# Mutating a helical minibinder against a DUF86 protein

A single helical leucine stands out at the binding site of this target, a DUF86 domain-containing protein from Bacillota. In the starting complex, side chains from two helices of a 73-residue minibinder converged on it. All structures and outcomes here were computed rather than measured, with each effect resting on how a structure prediction model rated the interface.

Target sequence: MIEMIKKELDILEKYTEILSVAYTYDEEAFIHEPLIYGGAERFIILGLKSIVDVCRMVIDYCNFKRTDDYREMIRTLEYKKVYPSWLSESLVKNIKYIFTLKYDYLKYMNKKELYTLLEEIIRDFRHFKKYVLEYIV

Starting binder: HREYREHFDRLARQTLRLGGEEAERAAKFLSDLVAALAHVADDAGDEDLQRLARTLAREADRLEERVRRRSGQ

In silico complex, binder last:
Amino acid sequence: MIEMIKKELDILEKYTEILSVAYTYDEEAFIHEPLIYGGAERFIILGLKSIVDVCRMVIDYCNFKRTDDYREMIRTLEYKKVYPSWLSESLVKNIKYIFTLKYDYLKYMNKKELYTLLEEIIRDFRHFKKYVLEYIV
Amino acid sequence: HREYREHFDRLARQTLRLGGEEAERAAKFLSDLVAALAHVADDAGDEDLQRLARTLAREADRLEERVRRRSGQ
């Protein structure tokens, strides 16, 4: 179980590095490069899915109260002191983007708004990995 | 879909103007972007985009190798 959690956190780190490279482009370059902002949209979604999968695995491993609600999964780890409330609040706010594959939610987002979201997402993904590893290791 | 071809070609040319590790990182990033495009094409069932993504993936692989060889020389 811990090795599966570590493996998924390594995958999250890979997505985070890709997003970090995307963020090295200035806003003007980003909004005019559909390959870049399209890729960023995809890797945001994949990273959020990895976070949910890790939350599920931690809940199962630690025998916390199970739920099918993604927001509740994220809040459960906060309540158990895996990470602070600021990270939980940010993840809960942004978890809606996981549904973009079904509803094209990010596709309709202003590309400047998407660029602004990158910083927050990169920060959140890095801290999530850090806090979860500290908790389970 | 011609838009993706044009943007790929521009990013590839920019990558070749870089040197050393910077060029290697840029080539890797471009490969990752093409992989994301392939996922979008598969999800959409878009056969033309799937074919383009496969072509760009091969070109991205060749770019990575070219940049790596240049750095080793």

That leucine, target L35, met binder Y4, F8 and L11 from helix 1, and L33 and L37 from helix 2. Nearby, binder F29 covered a largely hydrophobic patch formed by target I18, V21, A22, Y25 and I36. Salt bridges joined binder R10 to target E33 and binder D43 to target R42. Each round mutated the best binder so far, called the template, and was compared with it.

## Round 1. H39->S

The helix 2 mutation H39->S ranked better than the starting design. Histidine had only rested against target R42, whereas serine kept that contact and added a hydrogen bond. A small hydroxyl side chain probably suits the arginine better than a bulky ring does. Although binder Y4 lost contact with target L35, this variant became the template.

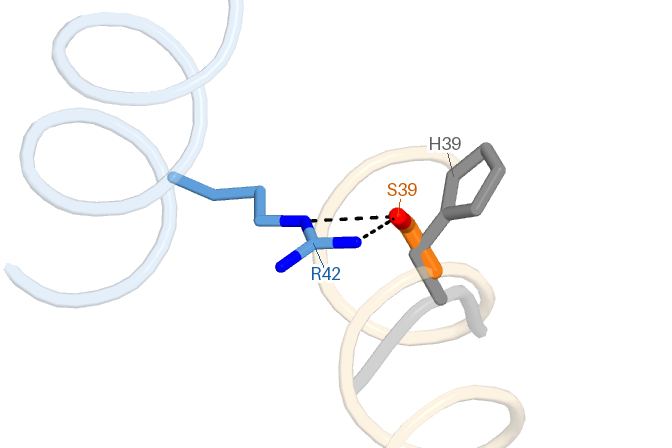
H39->S beside target R42, with the old side chain in gray, the new one in orange and the target residue in blue. Each close-up shows one of several predicted models, with close polar atoms joined by dashes; only those that persist from model to model count as bonds in the text.

## Round 2. D32->F

D32->F, in helix 2, ranked far worse and was discarded. The aspartate had lain against target I18, but with phenylalanine the binder could not be placed reliably. An aromatic ring might seem a natural partner for isoleucine, yet it may have been too large for this spot.

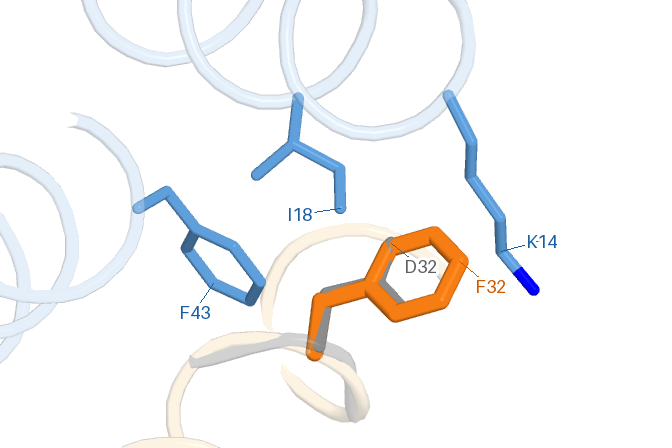
D32->F with target K14, I18 and F43.

## Round 3. Q14->K

Q14->K, in helix 1, was predicted to impair binding and was not kept. Glutamine had made no persistent target contact, and lysine only grazed target E33. Meanwhile, binder E3 lost target P34 and binder L11 lost target I36. The opposite charges apparently offered too little to offset the lost packing.

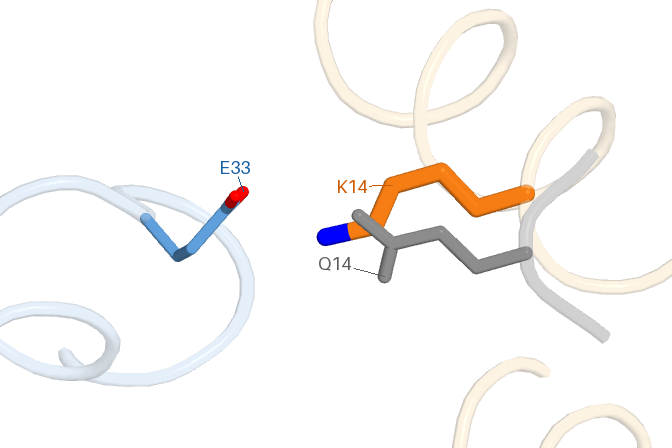
Q14->K and target E33.

## Round 4. S39->E + D43->I

The helix 2 pair S39->E + D43->I ranked far worse, leaving the template unchanged. Binder S39 had hydrogen-bonded to target R42, while binder D43 had formed a salt bridge with it and touched target L101. No dependable complex emerged. Isoleucine cannot form that salt bridge, which may have contributed, but this round did not separate the mutations.

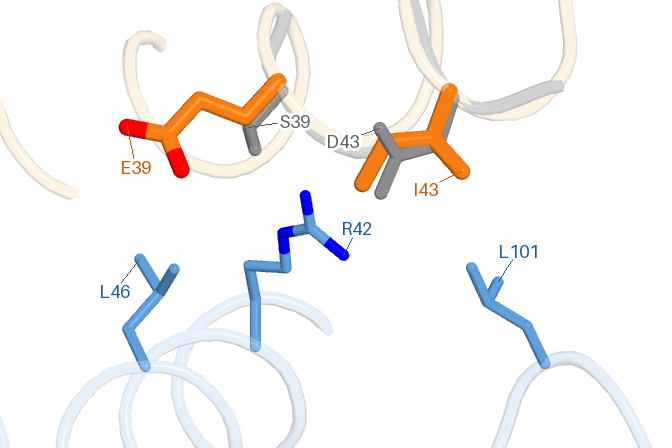
S39->E + D43->I laid onto the template's pose, with target R42, L46 and L101.

## Round 5. V40->A

With V40->A in helix 2, the ranking stayed about the same. Valine had packed against target R42, which the shorter alanine scarcely reached, suggesting that this contact contributed little. The template retained valine.

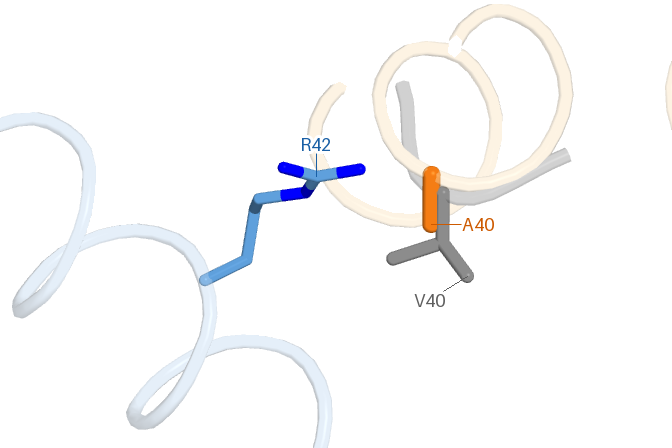
V40->A next to target R42.

## Round 6. T15->I

T15->I, in helix 1, was predicted to impair binding severely and was dropped. Neither side chain made lasting contact with the target, although binder L11 lost its contact with target I36. The contacts do not explain so large an effect.

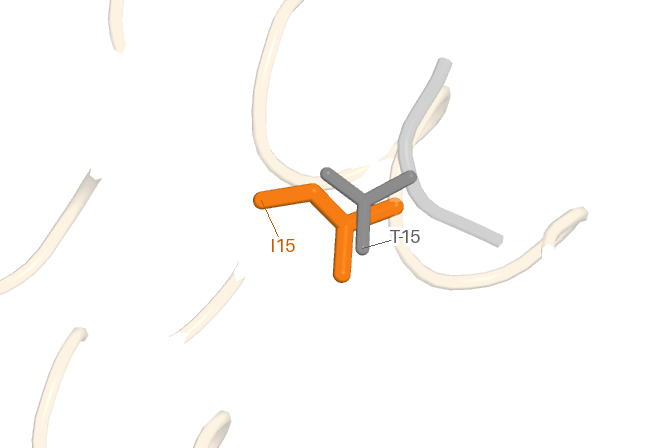
T15->I, with no target residue near enough to be drawn.

## Round 7. L11->K

The helix 1 variant L11->K ranked worse. Leucine had sat against target I36, whereas lysine lay against target Y25. Binder Y4 regained target L35, but placing a charge at this hydrophobic surface probably cost more than that contact returned. Leucine stayed.

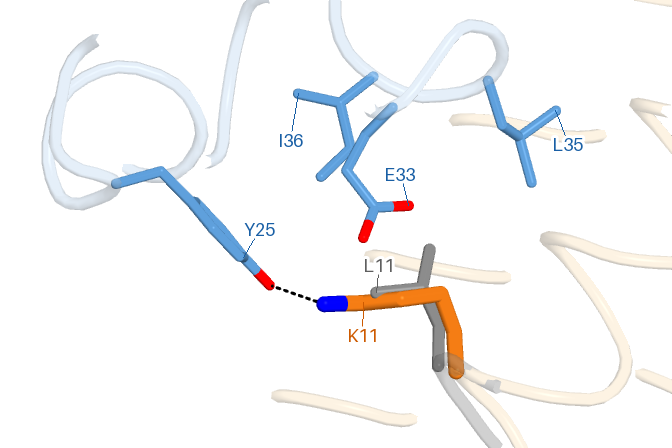
L11->K among target Y25, E33, L35 and I36.

## Round 8. A36->N

A36->N, in helix 2, was predicted to impair binding and was set aside. Like alanine, asparagine contacted target R42 and F43. Binder S39 and V40, however, stopped packing against target R42, and binder E3 lost target P34. Binder Y4 and L11 picked up target L35 and Y25, respectively. The larger side chain may have pushed its neighbours away from the arginine.

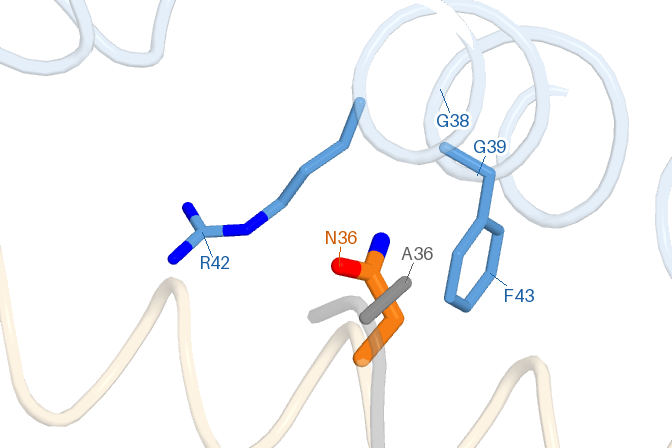
A36->N with target G38, G39, R42 and F43.

## Round 9. R10->K + D32->E

R10->K + D32->E, one mutation in each contacting helix, ranked far worse and was rejected. In the template, binder R10 had formed a salt bridge with target E33, and binder D32 had touched target I18. The variant's placement was uncertain. Since both charges were preserved, side-chain length or shape probably mattered at one or both positions.

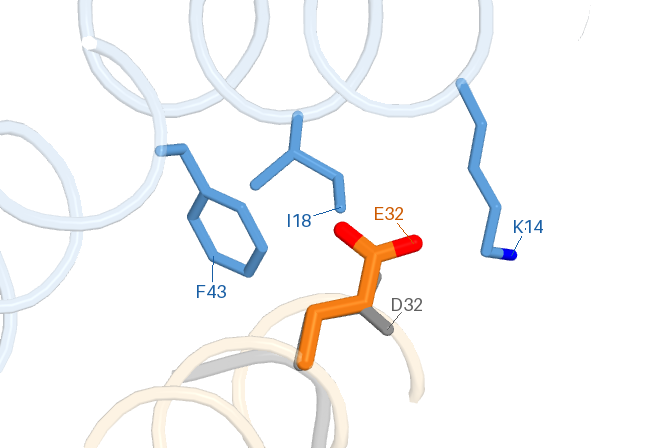
D32->E superimposed on the template's pose, with target K14, I18 and F43.

## Round 10. S39->E

On its own, S39->E ranked worse. Glutamate formed a salt bridge with target R42 in place of serine's hydrogen bond and packing, and binder V40 lost contact with the same arginine. Elsewhere, binder Y4 gained target L35 and binder L11 gained target Y25. A close fit seemed to matter more here than charge pairing, and serine was retained.

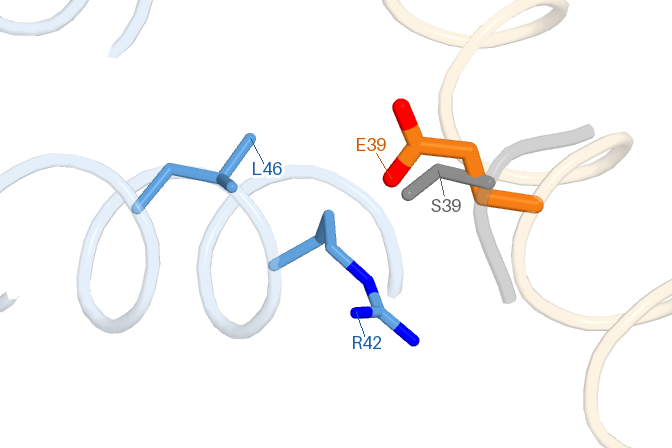
S39->E beside target R42 and L46.

## Round 11. Y4->F + F8->W

Combining Y4->F + F8->W in helix 1 was predicted to impair binding greatly. Binder Y4 had leaned on target P34 and binder F8 on target L35, but the variant had no trustworthy docked arrangement. The missing hydroxyl, the larger indole ring or both could have been responsible. Neither mutation was kept.

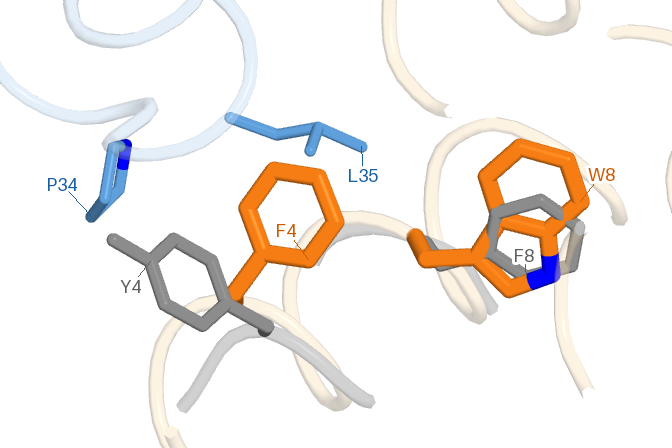
Y4->F + F8->W overlaid on the template's pose, with target P34 and L35.

## Round 12. F29->M + L30->M

The adjacent helix 2 mutations F29->M + L30->M ranked far worse and were discarded. Binder F29 had spanned target I18, V21, A22, Y25 and I36, while binder L30 had just brushed target L35. The model could not position the variant with confidence. Flexible methionine may be a poor substitute for a flat ring on that patch, though neither mutation was tested alone.

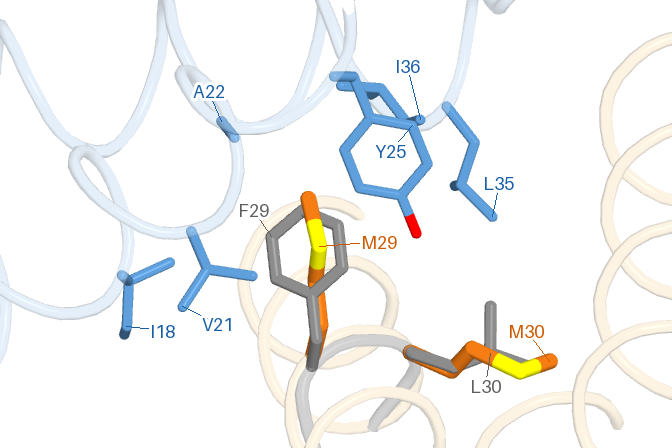
F29->M + L30->M laid onto the template's pose, with target I18, V21, A22, Y25, L35 and I36.

## Round 13. R5->Q + A36->G

R5->Q + A36->G was predicted to improve binding, and both mutations entered the template. Binder position 5, in helix 1, had no regular target contact before or after. In helix 2, alanine's packing against target R42 and F43 dwindled to a light touch with glycine, and binder E3 lost target P34. These contacts do not account for the gain. Less bulk at position 36 may let the helix settle more comfortably, consistent with the asparagine result, but the glutamine could equally have helped.

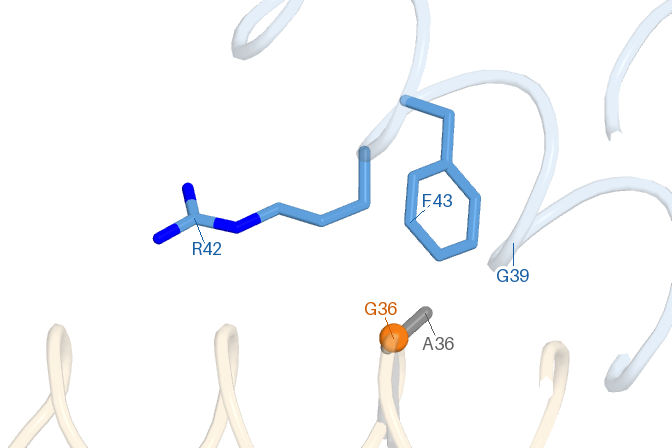
A36->G with target G39, R42 and F43.

## Round 14. D32->N + D43->H

Against the new template, D32->N + D43->H ranked far worse and was dropped. These helix 2 aspartates had supplied the contact with target I18 at one end, and the salt bridge to target R42 and packing with target L101 at the other. No reliable complex was predicted. Losing negative charge is a plausible cause, although it cannot be assigned to either position.

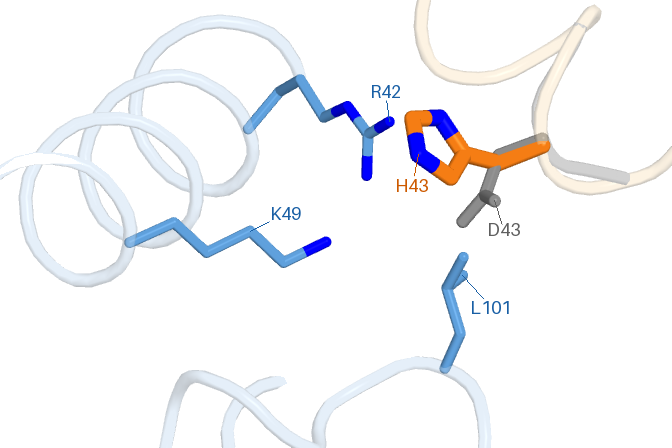
D43->H superimposed on the template's pose, with target R42, K49 and L101.

## Round 15. F29->H + L30->F

For F29->H + L30->F in helix 2, the prediction was sharply impaired binding, so the template stood. Binder F29 had covered target V21, A22, Y25 and I36, with binder L30 at the fringe of target L35. The variant's binding mode was unresolved. Histidine keeps a ring but is smaller and more polar, which may suit the patch poorly; extra bulk at position 30 could also have interfered.

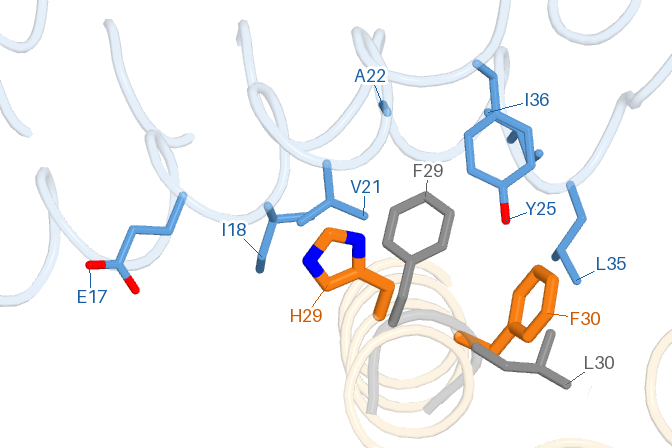
F29->H + L30->F overlaid on the template's pose, with target E17, I18, V21, A22, Y25, L35 and I36.

## Round 16. H7->S

H7->S, in helix 1, ranked far better and was carried forward. In the template, histidine had contacted only target P34. Serine hydrogen-bonded to target E33 and to the backbone of target L35, and also nestled against that leucine. Binder E3 regained target P34, and binder Y4 regained target P34 and L35. The short side chain probably let the helix sit closer while bringing a hydroxyl within reach of the target's main chain.

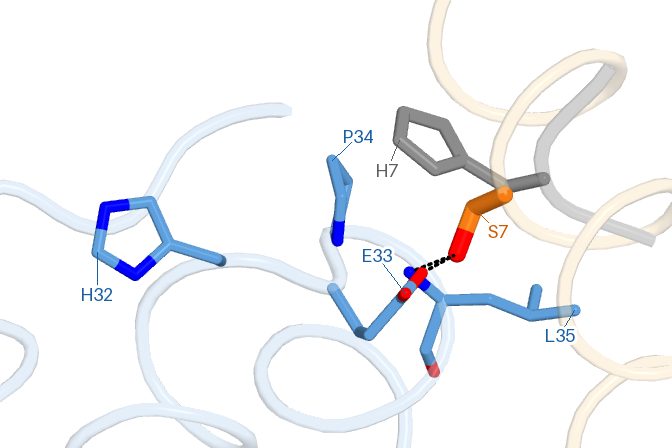
H7->S among target H32, E33, P34 and L35.

## Round 17. E3->L + L33->T

The pair E3->L + L33->T ranked worse and was not adopted. In helix 1, leucine only skimmed target P34, where glutamate had packed. In helix 2, threonine kept leucine's contact with target L35 but lost target I36. Binder S7 gained target P34, while binder L11 lost target L35. Thinner hydrophobic coverage may explain the decline, though each mutation's share is unknown.

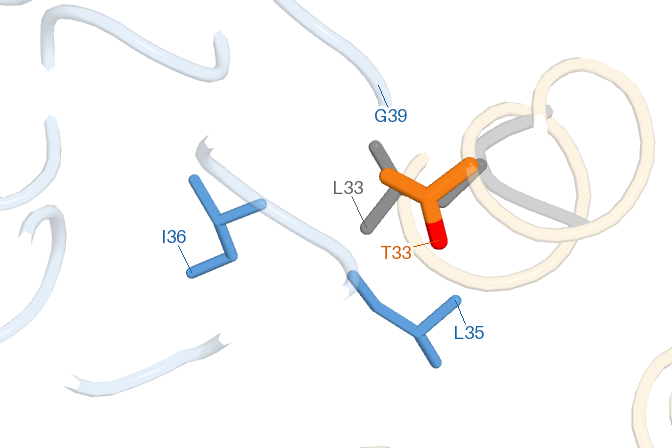
L33->T with target L35, I36 and G39.

## Round 18. V40->A

Repeated on the updated template, V40->A left the ranking essentially unchanged. Valine's packing against target R42 again became marginal with alanine, and this time binder D43 gained a salt bridge with target K49. That brought no evident net benefit, and valine remained.

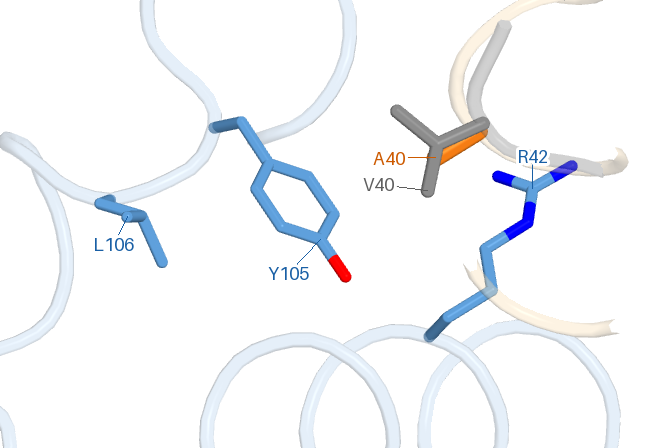
V40->A with target R42, Y105 and L106.

## The final design and what the target favors

The best design came from round 16. It carried R5->Q + H7->S + A36->G + H39->S, ranked far better than the start and had a confidently predicted interface.

Final binder: HREYQESFDRLARQTLRLGGEEAERAAKFLSDLVAGLASVADDAGDEDLQRLARTLAREADRLEERVRRRSGQ

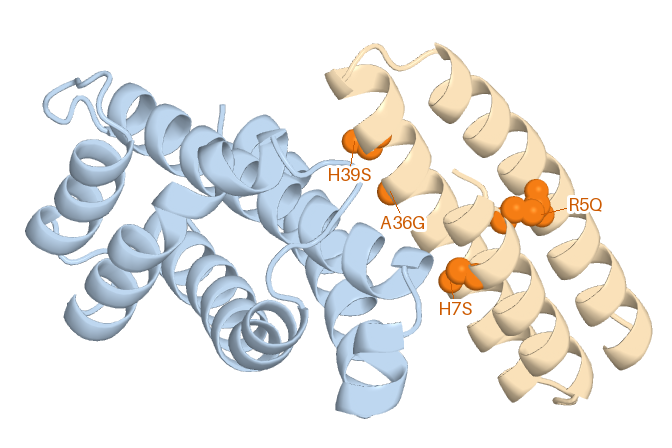
The whole final complex, with the target in pale blue, the binder in pale orange and side chains that differ from the start as orange spheres.

The predictions favor a hydrophobic centre, with binder Y4, F8, L11, L33 and L37 gathered around target L35, and binder F29 on the adjoining patch. Lysine at binder position 11 ranked worse, as did every paired change involving positions 4, 8, 29 or 33.

Around that centre, they favor small side chains. The clearest cases were serine at binder position 7, hydrogen-bonding to target E33 and the L35 backbone, and serine at binder position 39, hydrogen-bonding to target R42. Binder position 36 also appears best kept small, although glycine was tested only in a pair. Position 40 accepted valine or alanine.

The predictions also support retaining binder R10 and D43 opposite target E33 and R42, and binder D32 beside target I18, though most of that evidence came from paired mutations. They disfavor an aromatic phenylalanine at binder position 32 and added charge at positions 14 or 39, even with an opposite charge nearby. Finally, they favor threonine over isoleucine at binder position 15, so a residue without steady target contact should not be assumed free to change.